# Side-chain changes in a minibinder against Mrr

The target is the bacterial Mrr restriction system protein.

Target sequence: MDKKASTTNGSPSDPESDDSPEEASTWRENLHHILTEKIGPEAFERLTQRMLRELGFIQVEVTGRTGDGGIDGKGIARISGLISFHIVFQCKRYKGSVGVPEIRDFRGASVGRADRGMFITTGSFTKAAIEEAKRDGATPIELIDGEELADKLKELSLGIKTESVEKVTVEPEWFLNL

Starting binder sequence: SEREAIMKRIRFLFNLVFALAFVVGDDDLSGVFLFEDDDGNVYRIPRSRRREAYRAARREMEALARELEQ

In silico complex, binder last:
């Protein structure tokens, strides 16, 4: 007989799980649920904007309301006072896989607009989409799937809090060699 | 020209920096990141050294940009 978890509330006083791999999987599932079910597309675009700013891009702007045909925003990587590179991005709040048509549309919309592009999803990319993003003879498109997005948000401490906990072990051989 | 060569190097370094900025891997430090430049050359960067490579590429790119502006 399956049993539900002993607690489903968000109380911080609940005991932490003894199973670290289950706990890690749970935070990723919780994040994915929030991103796909709890916030809207405009909030996801603002999250992406914030993430890019934390990575050092400037003038990061969401432009998707204008219907620019597959581009949700743009930004600038300033190298010096006179040298900058332009980027564009698209973000898809998705539970499934992004396919080749979406990547081709983004590439087409990006022509003449940026030095590099990135495509961000809460979901995944098909193998064919990944191959299209790296296609010979075309500028590579950086693909960020839901797993990489979660890891990047954690690395940047954007909406994800990590805590160090003390694990105490006894070294019996130290005592036995007295 | 010398300026053209410097700009080509800056563009290479920017493309590398951009690709490395999105390489996640605190969870998987084994393995190799492959980077291909515009000429088709492939570079192998251990994932364990990705942050070091990122910082080095940024430093060189910024130094070359300052040189161009003098």
């Amino acid at each position: 007989m399956d049993k539900k978890a002993s607690t489903t509330n968000g109380s911080p006083s609940d005991p932490e799980s003894d199973d670290s791999p289950e706990e890690a999987s749970t935070w990723r599932e919780n994040l994915h649920h929030i991103l796909t079910e709890k916030i809207g597309p405009e909030a996801f675009e603002r999250l992406t904007q914030r993430m890019l700013r934390e990575l050092g891009f400037i003038q990061v702007e969401v432009t998707g309301r204008t219907g620019d045909g597959g581009i949700d925003g743009k930004g600038i990587a300033r190298i010096s006072g006179l040298i900058s590179f332009h980027i564009v991005f698209q973000c898809k709040r998705y539970k499934g896989s992004v396919g080749v048509p979406e990547i081709r549309d983004f590439r087409g919309a990006s022509v003449g607009r940026a030095d590099r592009g990135m495509f961000i999803t809460t979901g995944s990319f098909t193998k064919a989409a990944i191959e299209e993003a790296k296609r010979d003879g075309a500028t590579p498109i950086e693909l960020i799937d839901g797993e990489e997005l979660a890891d990047k948000l954690k690395e940047l401490s954007l909406g994800i809090k990590t805590e160090s906990v003390e694990k105490v072990t006894v070294e019996p051989e130290w005592f036995l060699n007295l | 020209s010398e300026r053209e060569a410097i700009m080509k190097r800056i563009r290479f370094l920017f493309n590398l920096v951009f690709a490395l900025a999105f390489v996640v891997g605190d969870d998987d430090l084994s393995g190799v990141f492959l980077f291909e430049d515009d000429d088709g050359n492939v570079y192998r960067i251990p994932r364990s050294r990705r942050r070091e490579a990122y910082r080095a590429a940024r430093r060189e790119m910024e130094a070359l940009a300052r040189e161009l502006e003098q």

All structures and binding effects described here are predicted by computation rather than measured in a laboratory.

## Candidate 1: F18->I/F22->V

Carrying F18->I/F22->V, the binder is predicted to bind far worse than the template, meaning the best design so far, here the starting sequence. Binder F18, in helix 1, lies against target F57, I87, R116, G117, M118 and E142, while binder loop residue F22 meets target L52, L55, M118 and I144. With both rings replaced, no reliable binding arrangement emerges. Smaller, branched side chains probably underfill this largely nonpolar surface, although the two effects cannot be separated.

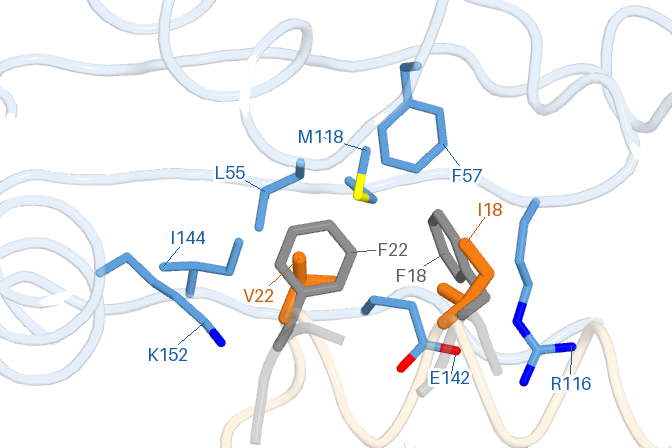
F18->I/F22->V is shown with old side chains in gray, new ones in orange, and target residues, including L55, F57, M118 and I144, in blue. Here and below, any dashes link polar atoms that lie close in one sampled model; the description keeps to bonds found in a majority of the models.

## Candidate 2: M7->Y

In our computational screen, M7->Y is predicted to weaken binding. The methionine, in binder helix 1, only grazes target I83, and the tyrosine makes no lasting contact. So small a difference in contacts does not clearly explain the loss.

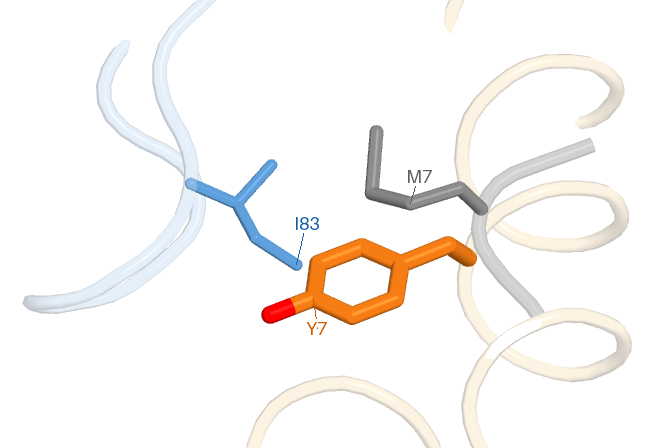
M7->Y is shown beside target I83.

## Candidate 3: N15->D/F18->S

The prediction flags N15->D/F18->S for a possible large loss of affinity. In the template, N15 of helix 1 rests against target R116 and hydrogen-bonds to it. Aspartate could in principle pair with that arginine, but serine removes the neighboring F18 ring, and the binder can no longer be placed with confidence. Either change may contribute.

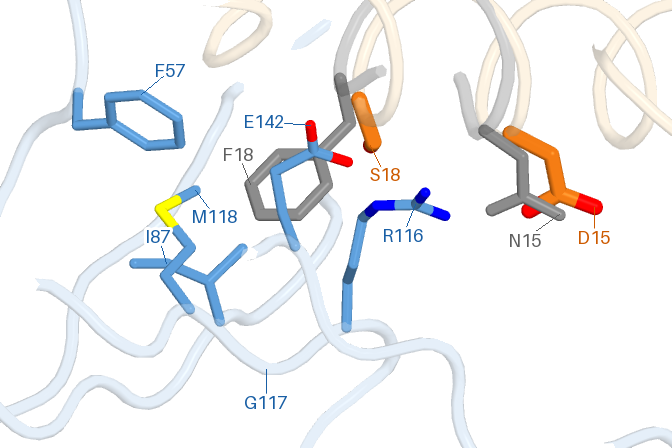
N15->D/F18->S is shown with target F57, I87, R116 and M118.

## Candidate 4: R11->E/R51->K

With R11->E/R51->K, the binder is expected to bind far worse than the template. Binder R11, in helix 1, touches target F85 and forms a salt bridge with target D115; binder R51, in helix 2, pairs with target E155. The candidate yields no dependable complex. Reversing a charge beside D115 seems more disruptive than exchanging one basic residue for another, but neither change is tested alone.

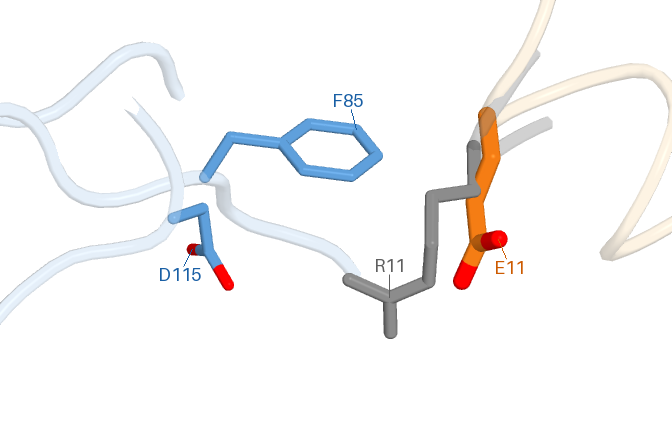
R11->E is shown with target F85 and D115.

## Candidate 5: F18->W/M61->I

Our screen predicts that F18->W/M61->I greatly weakens binding. Tryptophan enlarges the ring at binder position 18, and isoleucine replaces a flexible helix 2 methionine that rests on target I79. No convincing bound structure results. The F18 site may be selective for shape, though the second change clouds that inference.

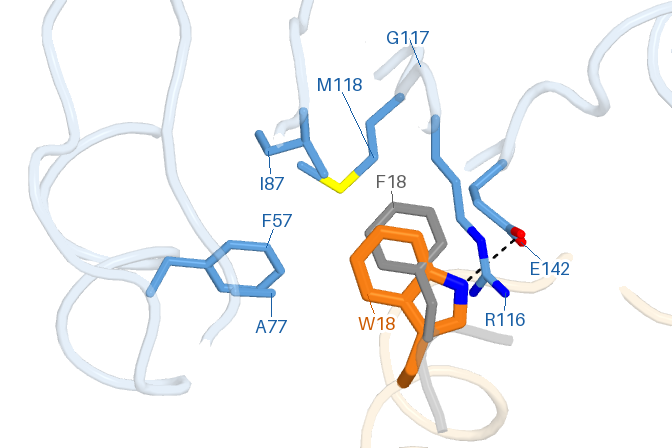
F18->W is shown among target F57, A77, I87 and M118.

## Candidate 6: F18->V

F18->V is flagged for a possible steep drop in predicted affinity. This change alone leaves the binder without a well-defined position on the target. Valine is nonpolar but short, which suggests that hydrophobicity is not enough: spanning target F57, I87 and M118 seems to take phenylalanine's reach and flat shape.

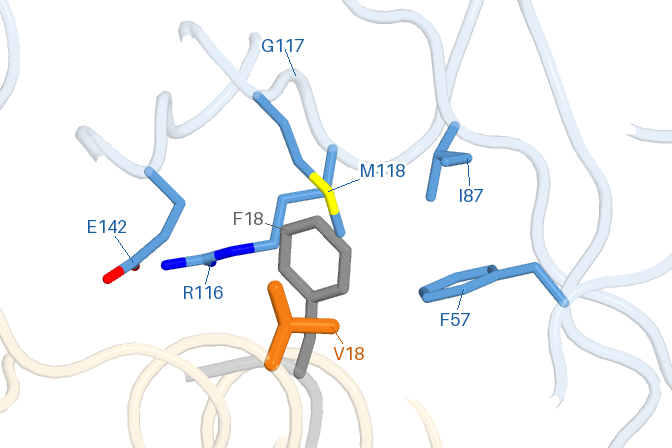
F18->V is shown with target F57, I87, M118 and E142.

## Candidate 7: V23->K/E36->R

Carrying V23->K/E36->R, the binder is predicted to bind better than the template. Binder loop residue V23 has no stable partner, whereas K23 lies along target E148, forms a salt bridge with it, and hydrogen-bonds to the backbone of target L143. In binder strand 1, E36 sits near the like charge of target D136, and R36 turns that mismatch into a salt bridge. Elsewhere, binder M7 settles onto target I83, and binder V24 leaves target D151.

Both new charges complement acidic target residues, so either could account for the gain. This candidate becomes the template.

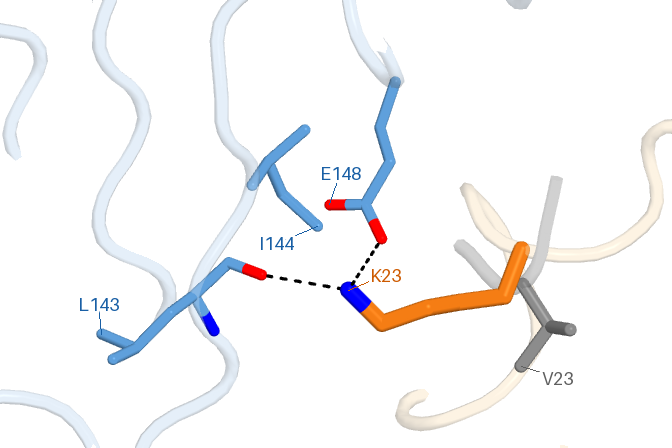
V23->K is shown with target L143, I144 and E148.

## Candidate 8: I10->L/R36->T

In the computational screen, I10->L/R36->T is predicted to weaken binding. Binder I10, in helix 1, touches target I83 and F85, but leucine keeps only I83. Threonine at binder position 36 gives up the salt bridge to target D136. Both losses plausibly matter, and the template stays as it is.

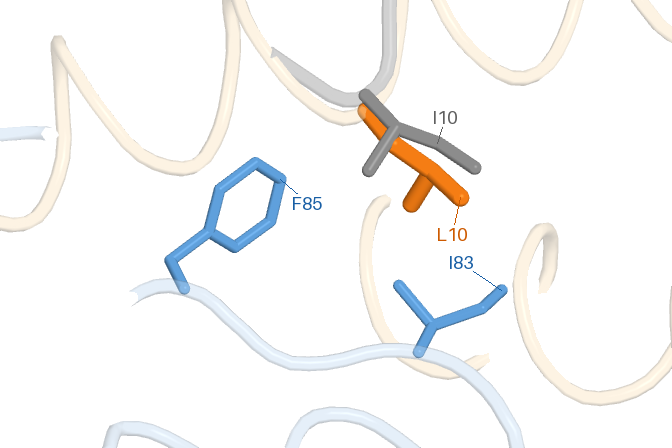
I10->L is shown with target I83 and F85.

## Candidate 9: F18->Y/R36->N

The calculation flags F18->Y/R36->N for a possible large affinity loss. Tyrosine adds a hydroxyl to the binder ring that faces target F57, I87 and M118, while asparagine removes the charge that pairs with target D136. No trustworthy complex is obtained. The hydroxyl may lack room or a polar partner, but its effect is not isolated.

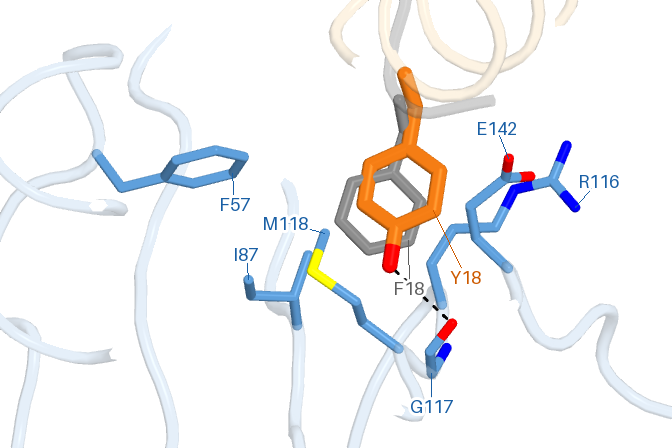
F18->Y is shown with target F57, I87, R116 and M118.

## Candidate 10: F18->Y/R51->P

Bearing F18->Y/R51->P, the binder is expected to bind far worse than the template. Its placement is again uncertain. Proline cannot reproduce the salt bridge from binder R51 to target E155 and may distort helix 2. The recurrence of tyrosine casts suspicion on it, although each time it accompanies another potentially costly change.

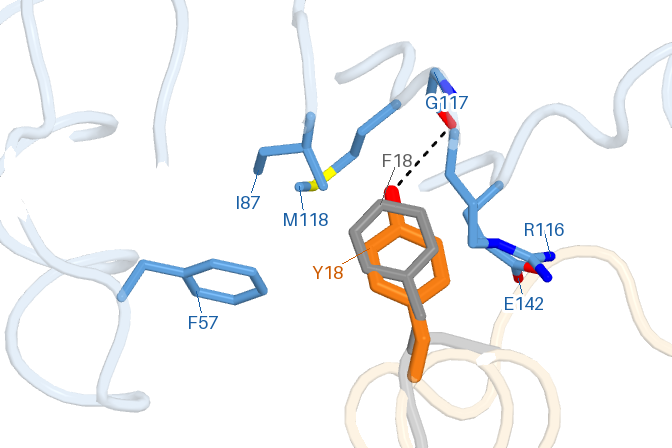
F18->Y is shown near target F57, I87, G117 and E142.

## Candidate 11: R44->E

In our computational screen, R44->E is predicted to strengthen binding. Neither side chain at this position in binder strand 2 holds a contact with the target, so direct interactions do not explain the gain. Longer-range electrostatics or an effect on the binder's own fold is possible. E44 joins K23 and R36 in the template.

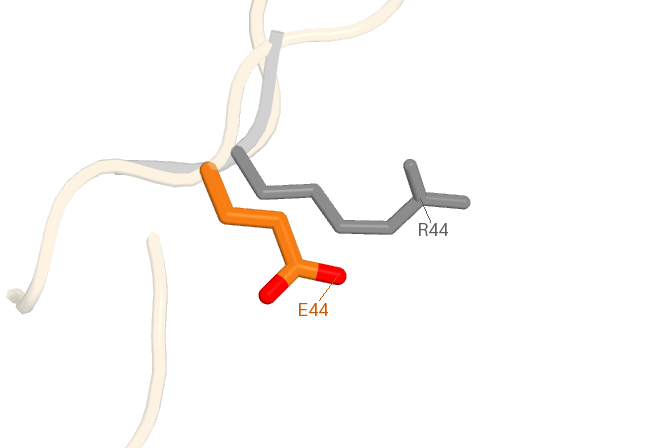
R44->E is shown with no target residue near enough to draw.

## Candidate 12: F14->Y

F14->Y draws a flag for a possible large fall in predicted affinity. Binder F14, in helix 1, nestles against target A77 and F85, and with tyrosine there is no reliable bound arrangement. The only difference is a hydroxyl, so this nonpolar site probably tolerates the added polarity or length poorly.

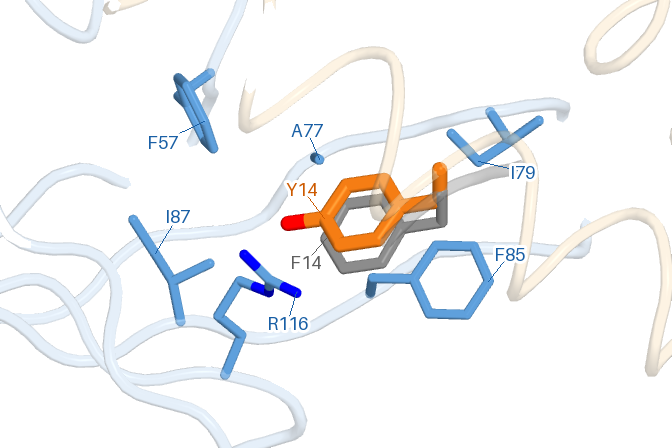
F14->Y is shown among target F57, A77, I79, F85, I87 and R116.

## Candidate 13: R49->Q/R55->E

With R49->Q/R55->E, the binder is predicted to bind better than the template. Binder positions 49, in a loop, and 55, in helix 2, have no persistent target contact before or after, and binder D27 even loses a salt bridge to target R28. The contacts therefore leave the gain unexplained. Like R44->E, these changes reduce positive charge outside the interface, which may be relevant. Both are carried forward.

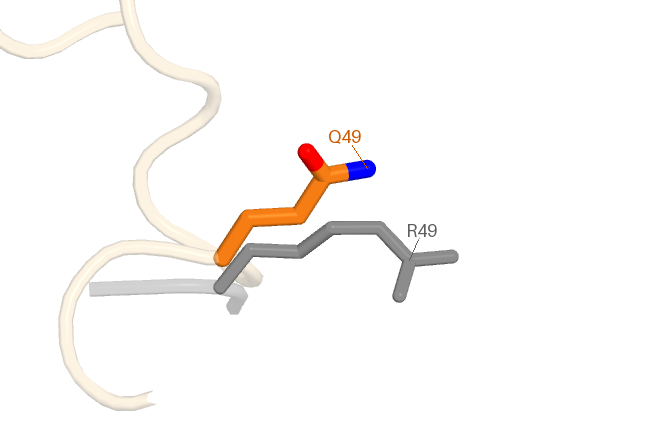
R49->Q is shown with no target residue within drawing distance.

## Candidate 14: K23->Y/E62->L

Our screen predicts that K23->Y/E62->L sharply weakens binding. Binder Y23 still leans on target E148 but lacks lysine's salt bridge and its hydrogen bond to the target L143 backbone. In binder helix 2, L62 sits against target I79, which E62 only brushes. Elsewhere, binder F22 loses target L52, binder A65 loses target I79, and binder D26 is no longer near the like charge of target D151. The lost lysine interactions may outweigh the new packing, though leucine could also be at fault.

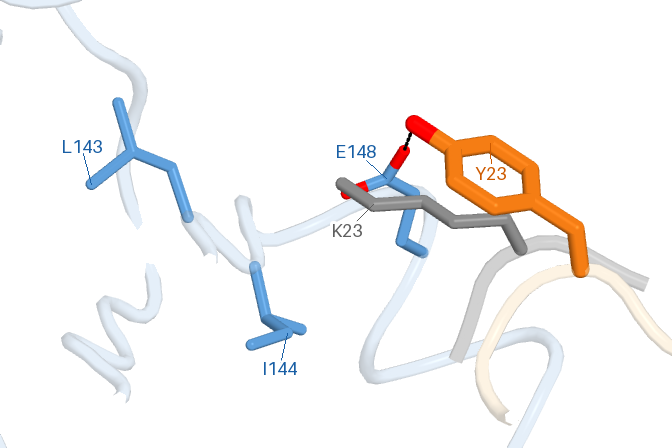
K23->Y is shown with target L143, I144 and E148.

## Candidate 15: F18->S/D26->E

The prediction flags F18->S/D26->E for a possible large loss of affinity. Of the ring's former partners, binder S18 retains only target R116. In the binder loop, E26 merely trades an acidic neighbor, target D151, for another, target E148. Binder N15 also stops packing against target R116, binder F22 leaves target L52, and binder K23 loses its hydrogen bond to target L143. This pattern suggests that F18 helps seat its neighbors, although E26 may contribute to the disruption.

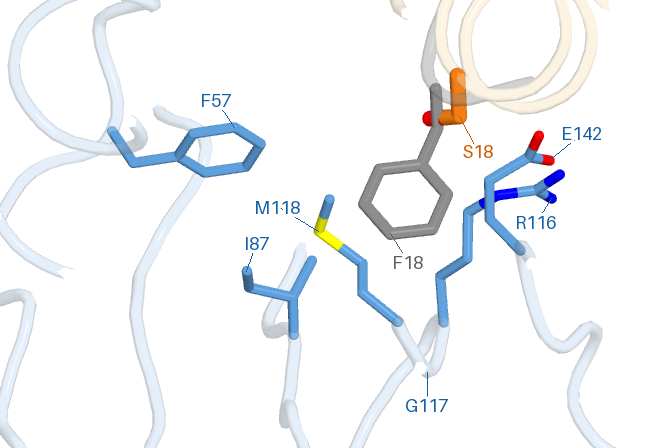
F18->S is shown with target F57, I87, R116 and M118.

## The resulting design

The best design overall is candidate 13, which carries V23->K/E36->R/R44->E/R49->Q/R55->E. It is predicted to bind far better than the starting sequence, and its interface is modelled with confidence.

Final binder sequence: SEREAIMKRIRFLFNLVFALAFKVGDDDLSGVFLFRDDDGNVYEIPRSQRREAYEAARREMEALARELEQ

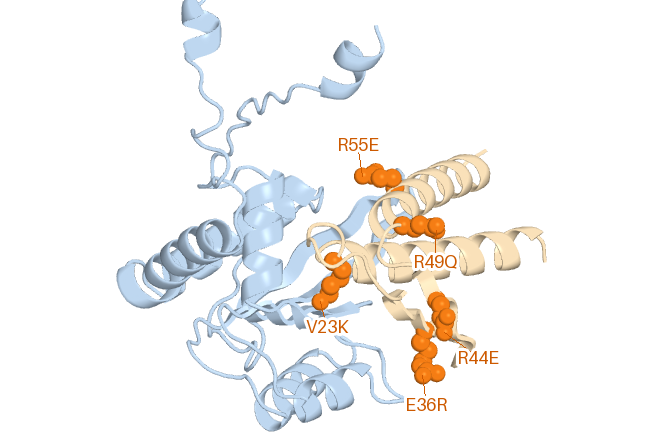
The final complex is shown with the target in pale blue, the binder in pale orange, and side chains that differ from the start as orange spheres.

## What this target wants from a binder

The predictions favor a core of phenylalanines: binder F14 against target A77 and F85, F18 against target F57, I87 and M118, and F22 against target L52, L55 and I144. Single changes support F14 and F18, while the case for F22 rests mainly on its contacts. Nonpolar binder residues extend this core, with M7 and I10 on target I83 and F85, and M61 and A65 on target I79.

Around the core, the favored design sets basic side chains opposite target acids: binder K23 with target E148, R36 with target D136, and R51 with target E155. Binder N15 and E69 add hydrogen bonds to target R116 and S80, respectively. Outside the interface, the predictions prefer binder E44 and the Q49/E55 pair to the original arginines, for reasons that remain unclear.

The predictions argue most strongly against replacing binder F18, since every candidate that does so fares far worse, and against adding a hydroxyl to F14. They also disfavor tyrosine at binder position 7 and, less conclusively because the changes come in pairs, removing the positive charge at binder positions 11, 23, 36 or 51.